# Designing a nanobody against an MPN domain-containing protein

The target is an MPN domain-containing protein from a Nitrososphaeria archaeon.

Target sequence: MTILFSRVDLNKIIEHCWAEYPYEACGILAGLIRGEEKTVTRIYSTRNTLRSATRYQVDPEEQVRVFEEIEESRLDLIGFYHSHPSFTAQPSGIDEKHAYYPEQSYVIISLMGGEAEVRSYVWRDRFLEEAVQVVE

Starting nanobody, numbered sequentially rather than by an antibody scheme: QVQLVESGGGLVQAGGSLRLSCAASGSISKIYVMGWYRQAPGKQRELVAAINTRLDPDYADSVKGRFTLSRDNAKNTVYLQMNSLKPEDTAVYYCNVRSVGSYWGQGTQVTVSS

Backbone model:
């Protein structure tokens, strides 16, 4: 299981996460799925309706619009990202309620310590870590 | 490249005040977060305070009510007003700036004597 980002797209995600600090940022990832490899080709930075340092909820109206755009573009929904402004890139119990669909990627960006650390997980009755690769 | 100019450190007696400043200059994209970390001998570097472009601050519990972080977005400068200083505040204080990358100052010594 591998999720692949371009450097440009990963930088956009990290910038969004810092722009929302100290609150959690969230967004949606789209691209192409080939077997066990997911290639992110489009990033949607979405609004967190909770304005919280420890919780997030993607704006439901925005989520509907983004899902429609992904379908119209004939892309695959790869998954979601959110940030942990003051915690490690480990999923929490709250993150489990957002992990409703199997095979989607749940990307977590820790901002703890003034640095960004990125990890990815897939939900199969629990979070399983997924390799993150970056194309320069 | 990015240059960080730190100033304002020094020696002060317990109960005293110091004001740190850090100005970012050079070839940088947008700066999202500016702030201060500190490291005492034998300890890990820890957050003191950080502030975003909307001026929402985040403070370590150990400094809340005593330290105030402010930011001038036009000058890319952050100021840390440190009041009611305690010997436990003795550390090297590092400016940190978050853009796409992370940039760190050289550090300034703050020493609080009993």
């Amino acid at each position: 299981m591998t999720i692949l980002f371009s450097r440009v797209d990963l930088n956009k995600i990290i910038e969004h996460c810092w722009a929302e600090y100290p609150y959690e940022a969230c967004g949606i990832l789209a691209g192409l799925i080939r077997g066990e490899e997911k290639t992110v080709t489009r990033i949607y930075s979405t609004r967190n309706t909770l304005r919280s340092a420890t919780r997030y909820q993607v704006d439901p109206e925005e989520q509907v619009r983004v899902f429609e755009e992904i379908e119209e573009s004939r892309l695959d929904l790869i998954g979601f990202y959110h940030s942990h402004p003051s915690f490690t890139a480990q999923p929490s119990g709250i993150d489990e309620k957002h992990a409703y669909y199997p095979e989607q990627s749940y990307v977590i960006i820790s901002l703890m310590g003034g640095e960004a650390e990125v990890r990815s997980y897939v939900w199969r009755d629990r979070f399983l870590e997924e390799a993150v690769q970056v194309v320069e | 490249q990015v240059q960080l100019v730190e100033s304002g450190g020094g020696l002060v007696q317990a109960g005293g005040s110091l004001r740190l400043s850090c100005a970012a200059s050079g070839s940088i994209s947008k700066i999202y977060v500016m702030g201060w970390y500190r490291q005492a001998p034998g300890k890990q570097r820890e957050l003191v305070a950080a502030i975003n472009t909307r001026l929402d601050p985040d403070y370590a519990d150990s400094v809340k009510g005593r330290f105030t972080l402010s930011r001038d977005n036009a000058k890319n400068t952050v100021y840390l007003q440190m009041n009611s200083l305690k010997p436990e505040d003795t550390a090297v204080y590092y400016c940190n700036v978050r853009s796409v990358g992370s940039y760190w100052g050289q550090g300034t010594q703050v020493t609080v004597s009993s």

All structures and binding effects here are model predictions, and experiments might show something different.

## CDR3 beside the target's Trp18

The binder's Ser99 only grazes the target's Trp18. Is S99I predicted to mature affinity? No, it erodes affinity severely, and no reliable complex emerges. The starting design remains the baseline for comparison.

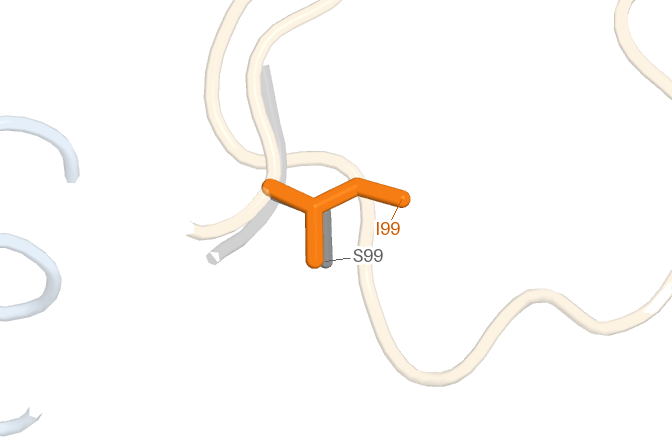
S99I is shown with no target residue near enough to draw; close-ups have the old side chain in gray, the new in orange and target residues in blue. In every panel, a dashed line is a polar contact in that particular model; the text goes by what most predictions agree on, which may be fewer bonds.

How should S99T, a smaller change at that lightly touching position, rank in predicted binding? Below the baseline. Thr99 still brushes the target's Trp18, but the binder's Arg98 stops packing against the target's Glu115. Both replacements branch close to the backbone, which may disturb the shape of CDR3.

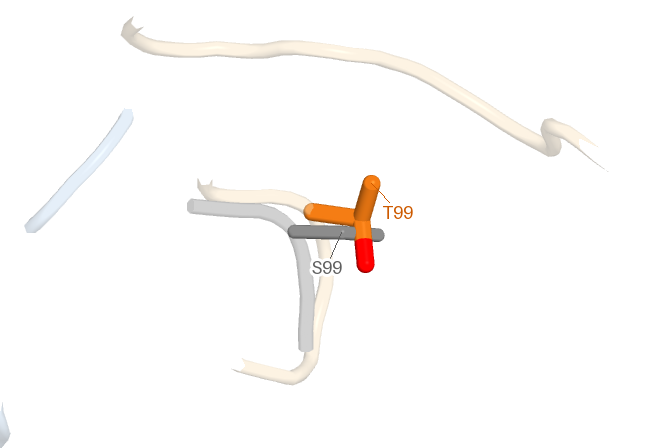
S99T is shown, with no target residue close enough to appear.

## The broad face across the CDRs

The binder's Tyr32 lies against the target's helical Glu15, Trp18 and Ala19. Its Val33, Ala50 and Asp58 surround the target's Tyr21, with Val33 also reaching Trp18 and Asp58 reaching Pro22. What happens to predicted binding with Y32I, V33Y, A50Y and D58N? It gets much weaker, with no dependable binding arrangement. Two new rings may crowd the target's Tyr21, though no mutation is isolated.

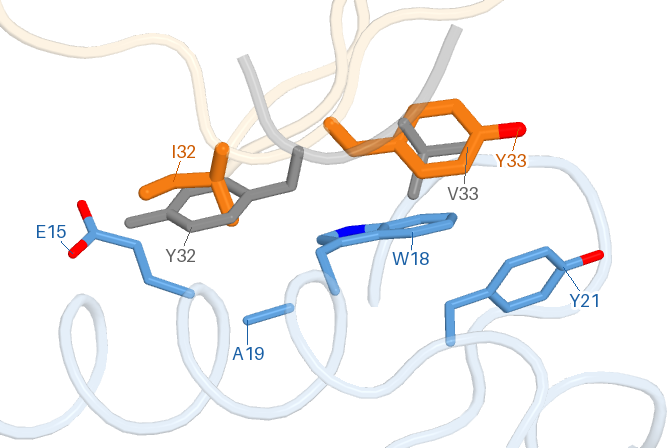
Y32I and V33Y are shown with the target's Glu15, Trp18, Ala19 and Tyr21.

Y32W and A50F enlarge two of those same binder residues. D56V replaces an aspartate that touches the target's Tyr23 and forms a salt bridge with its Arg51, and S102R replaces a serine hydrogen-bonded to the target's Gly114 and Glu115. Is predicted binding up, down or flat? Sharply down, and the model cannot place the binder reliably. Added bulk and lost polar pairings could both contribute.

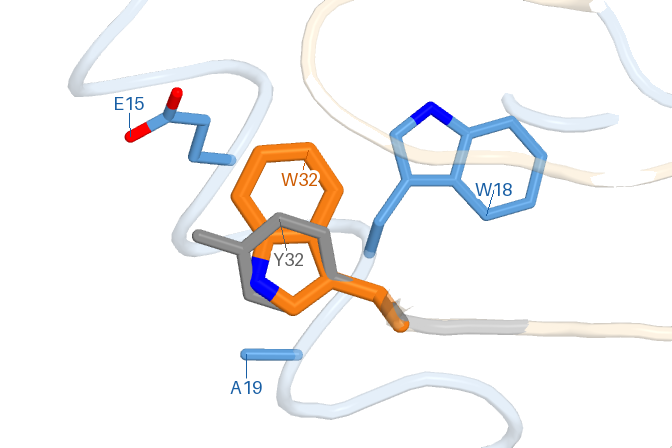
Y32W, laid onto the earlier design's pose, is shown with the target's Glu15, Trp18 and Ala19.

The binder's Asn52 and Asp58 hydrogen-bond to the target's Tyr21, and its Asn96 grazes the target's Gly114. Its Arg98 engages the target's Trp18, Gly114 and Glu115. Do N52W, D58Y, N96Q and R98V undermine the baseline's predicted binding? Yes, heavily, leaving no trustworthy complex. Aromatics may be too large for the polar sites around the target's Tyr21, but the blame cannot be divided.

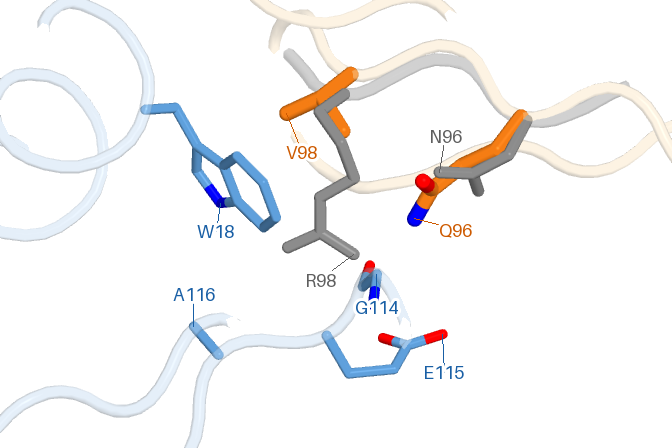
R98V and N96Q, laid onto the earlier design's pose, are shown with the target's Trp18, Gly114, Glu115 and Ala116.

## The target helix and the binder's positions 100 and 98

The binder's Val100 rests against the target's Asn11 and Glu15. Is V100L predicted to mature affinity? Yes, and it becomes the baseline. Leu100 meets the target's Asn11 and Ile14, and its longer reach may allow better hydrophobic contact. However, the binder's Tyr37 lets go of the target's Gly113 and Gly114, and its Ala50 leaves the target's Tyr21, so the contacts do not fully explain the gain.

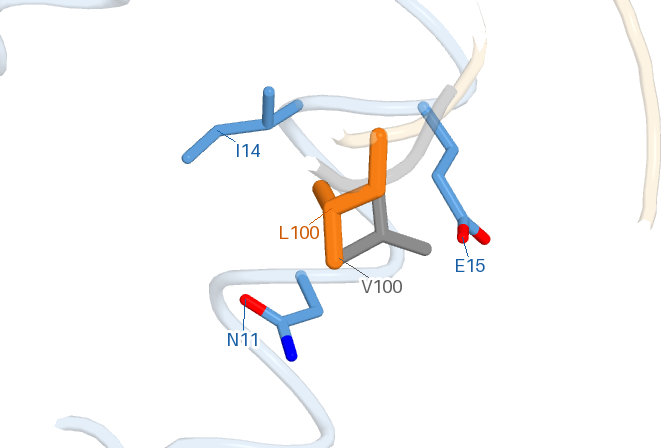
V100L is shown with the target's Asn11, Ile14 and Glu15.

L100A trims the leucine that touches the target's Asn11 and Ile14. Where should it rank in predicted binding? Level with the baseline, which keeps Leu100. Ala100 only skims the target's Glu15, but the binder's Tyr32 gains a hydrogen bond to that glutamate and its Tyr37 recovers its hold on the target's Gly113 and Gly114. These gains may offset the loss, suggesting that bulk at position 100 is optional.

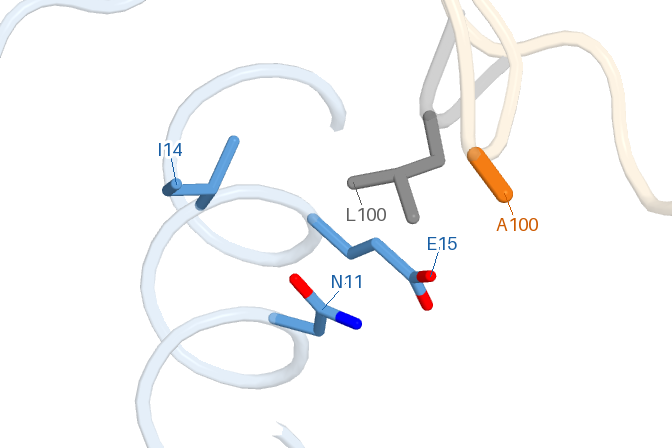
L100A is shown with the target's Asn11, Ile14 and Glu15.

The binder's Tyr32 and Leu100 touch the target helix, its Asp58 meets the target's Tyr21 and Pro22, and its Thr53 has no lasting contact. What happens to predicted binding with Y32L, T53D, D58N and L100V? It improves, and all four enter the baseline.

Leu32 keeps the target's Trp18 and Ala19 but leaves Glu15. Asn58 hydrogen-bonds to the target's Ser86 as well as Tyr21, while Asp53 and Val100 make no consistent contact. The binder's Tyr37 regains the target's glycines, and its Arg54 loses a salt bridge to the target's Glu20. An amide, able to both donate and accept hydrogen bonds, may suit position 58, but credit belongs to the set.

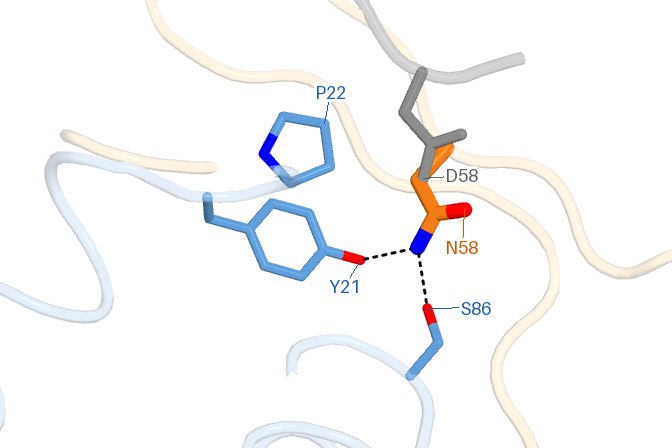
D58N is shown with the target's Tyr21, Pro22 and Ser86.

The binder's Arg98 touches the target's Trp18, hydrogen-bonds to its Gly114 backbone and forms a salt bridge with its Glu115. Is predicted binding up, down or flat with R98I? Up, so Ile98 joins the baseline. Of those contacts it keeps only Trp18. The binder's Ser102 gains a bond to the target's Gly114 backbone, while its Arg45 loses one to the target's Gly113. A compact hydrophobic side chain beside the tryptophan may be worth more than an exposed salt bridge.

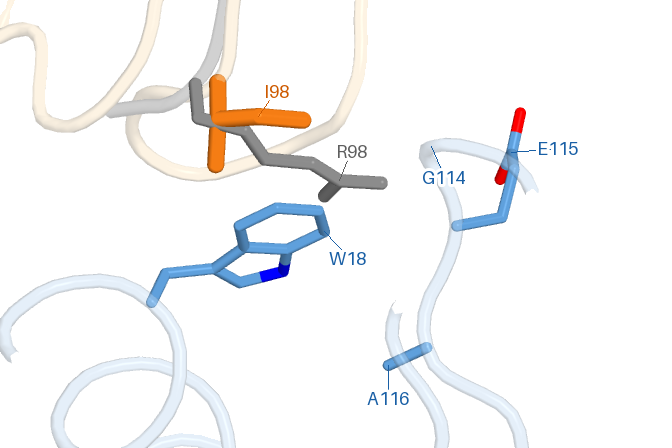
R98I is shown with the target's Trp18, Gly114, Glu115 and Ala116.

I98L swaps the isoleucine against the target's Trp18 for its isomer. Does that undermine predicted binding? Yes, substantially. Leu98 still touches the tryptophan, the binder's Ser102 gains contact with the target's Glu115, and its Asp56 loses the target's Tyr23. These small shifts hardly explain the drop, so side-chain shape probably matters as well as hydrophobicity.

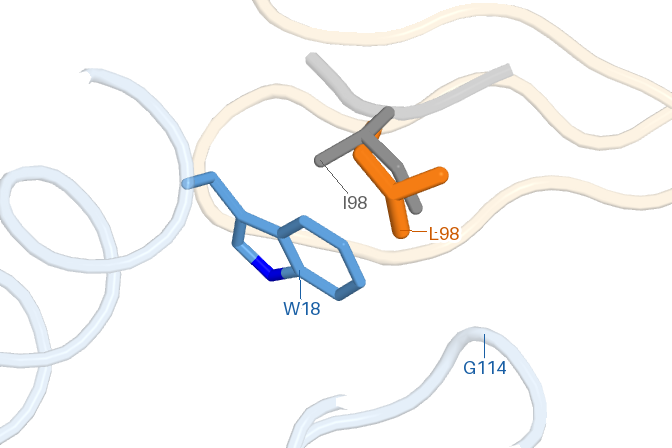
I98L is shown with the target's Trp18 and Gly114.

The binder's Leu32 touches the target's Trp18 and Ala19, and its Ile98 touches the same tryptophan. Its Asp53 and Gly101 have no stable partner. Are L32Y, D53T, I98R and G101D predicted to mature affinity? No, they erode it.

Tyr32 regains the target's Glu15, and Arg98 reaches the target's Gly114 and Glu115 without a salt bridge. Thr53 and Asp101 stay unengaged. Elsewhere, the binder's Tyr37 and Val100 gain contacts, but its Asp56 loses the target's Tyr23 and its Asn58 loses the target's Ser86. Giving up Ile98 probably contributes, and wider contact evidently need not be better contact.

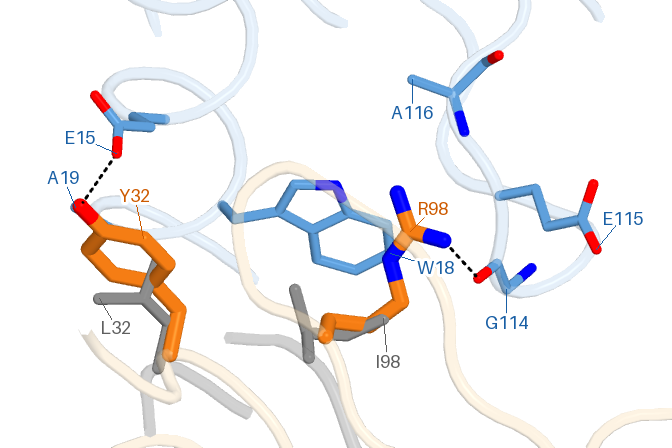
L32Y and I98R are shown with the target's Glu15, Trp18, Ala19, Gly114, Glu115 and Ala116.

## CDR2, position 102 and the target's loops

The binder's Arg54 and Ser102 hydrogen-bond to the target's backbone at Ala19 and Gly114, respectively. Its Asp56 meets the target's Pro22, Tyr23 and Arg51, and its Pro57 grazes that Pro22. How should R54L, D56Y, P57V and S102T together rank in predicted binding? Far below the baseline, with no credible docking. Removing both CDR2 charges and a rigid proline may disrupt the loop's fit.

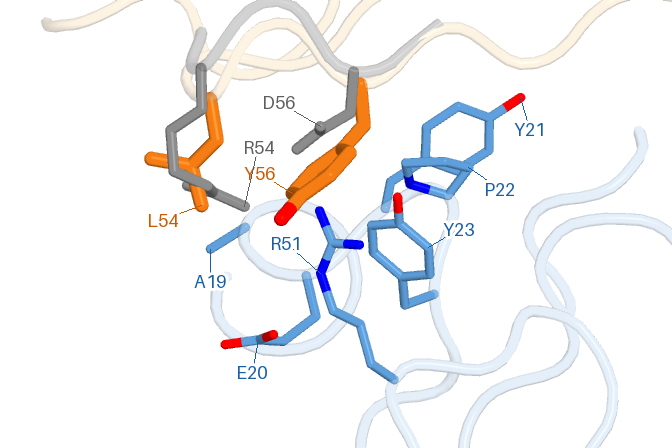
D56Y and R54L, laid onto the earlier design's pose, are shown with the target's Ala19, Glu20, Tyr21, Pro22, Tyr23 and Arg51.

The binder's Pro57 and Asn58 sit by the target's Pro22, with Asn58 bonded to the target's Tyr21 and Ser86. Its Ile98 meets the target's Trp18, and its Ser102 bonds to the target's Gly114. What happens to predicted binding with P57F, N58P, I98L and S102R? It weakens greatly, and the complex is uncertain. I98L is already costly alone, and proline cannot reproduce asparagine's hydrogen bonds.

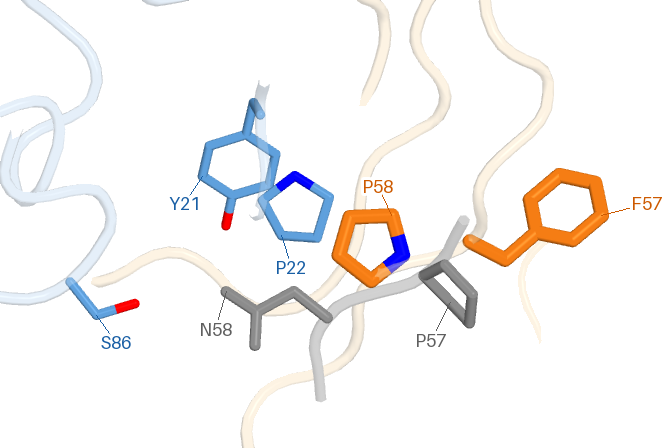
N58P and P57F are shown with the target's Tyr21, Pro22 and Ser86.

R54W alone replaces the arginine bonded to the target's Ala19 backbone. Is predicted binding up, down or flat? Far down, with no reliable placement. A rigid indole probably cannot mimic arginine's flexible, positively charged reach toward the end of the helix, near the target's Glu20.

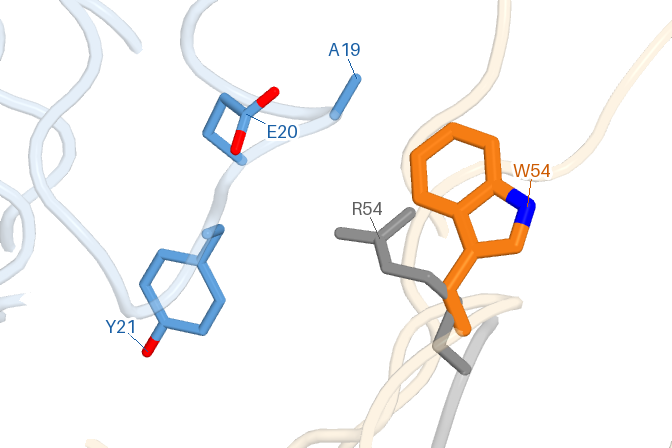
R54W is shown with the target's Ala19, Glu20 and Tyr21.

Does S102R, replacing the serine bonded to the target's Gly114 backbone, undermine predicted binding? Yes, markedly. Arg102 lies against the target's Glu115 without forming a salt bridge, and the backbone bond disappears. The site seems to suit a small hydroxyl better than a long side chain, even one of complementary charge.

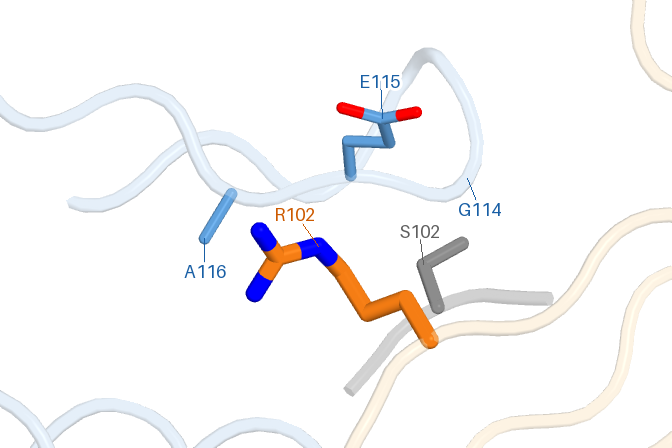
S102R is shown with the target's Gly114, Glu115 and Ala116.

The binder's Val33 touches the target's Trp18 and Tyr21, and its Arg54 bonds to the target's Ala19. Its Asn96 grazes the target's Gly114, to which its Ser102 bonds. Are V33L, R54W, N96P and S102G predicted to mature affinity? No, they erode it deeply, and no convincing complex forms. R54W could suffice for this, so little is learned about the others.

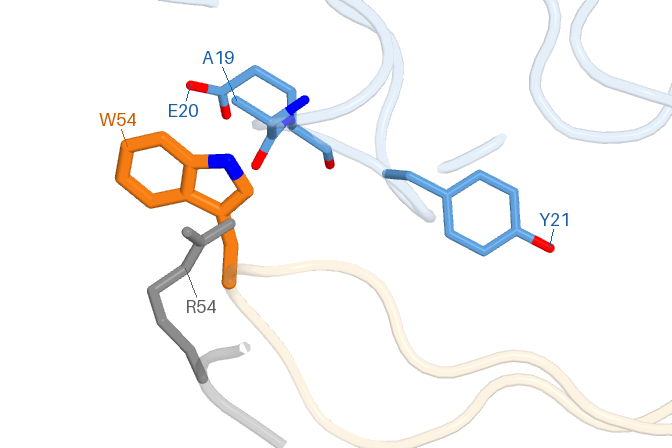
R54W, laid onto the earlier design's pose, is shown with the target's Ala19, Glu20 and Tyr21.

The binder's Asn52 and Asn58 hydrogen-bond to the target's Tyr21, and Asn58 also to the target's Ser86. Its Asn96 and Ser102 border the target's Gly114. Where should N52F, N58H, N96T and S102M rank in predicted binding? Far below the baseline, again without a dependable complex. Phenylalanine and methionine probably forfeit hydrogen bonds on both sides of the interface, though their effects are not separated.

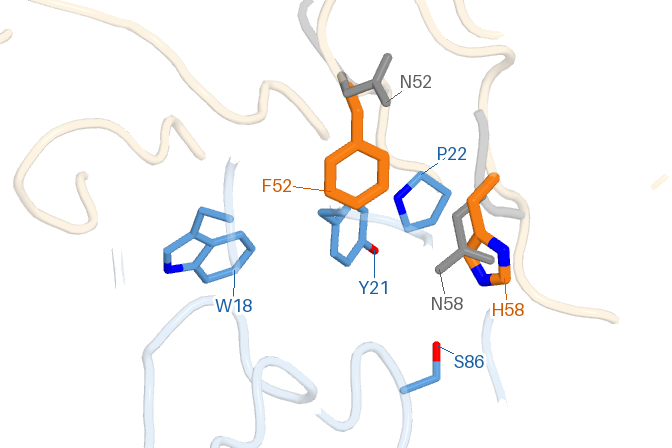
N58H and N52F, laid onto the earlier design's pose, are shown with the target's Trp18, Tyr21, Pro22 and Ser86.

## What this target wants

The best design carries Y32L, T53D, D58N and R98I, with position 100 back at valine. Its interface is confidently modelled, and its predicted binding is far better than the start's.

Final sequence: QVQLVESGGGLVQAGGSLRLSCAASGSISKILVMGWYRQAPGKQRELVAAINDRLDPNYADSVKGRFTLSRDNAKNTVYLQMNSLKPEDTAVYYCNVISVGSYWGQGTQVTVSS

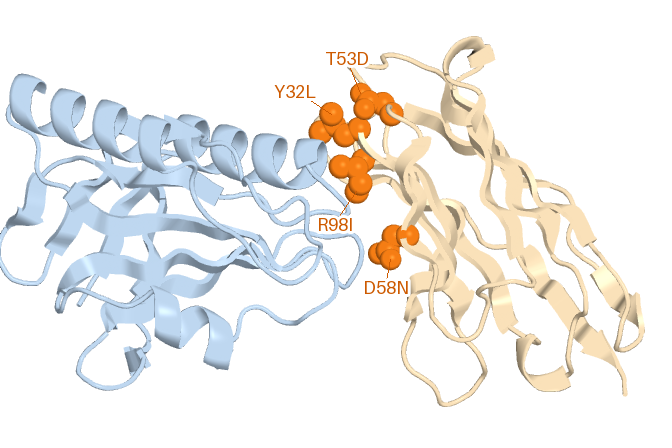
The whole final complex is shown with the target pale blue, the binder pale orange and side chains that differ from the start as orange spheres.

Around the target's Trp18 and Tyr21, the predictions favor modest hydrophobic binder residues: Leu32, Val33, Ala50 and Ile98. Position 98 prefers isoleucine to both arginine and leucine.

In CDR2 they favor polar side chains. Asn52 and Arg54 bond to the target's backbone, Asp56 pairs with the target's Arg51, and Asn58 links the target's Tyr21 and Ser86. The target's Gly113 to Glu115 loop is held by the binder's small Ser102 and its framework residues Tyr37 and Trp104. Position 100 appears comparatively forgiving.

The predictions argue against threonine or isoleucine at binder position 99, tryptophan at 54 and arginine at 102. New aromatics around the target's Tyr21 also look unpromising, although that evidence comes from combined mutations.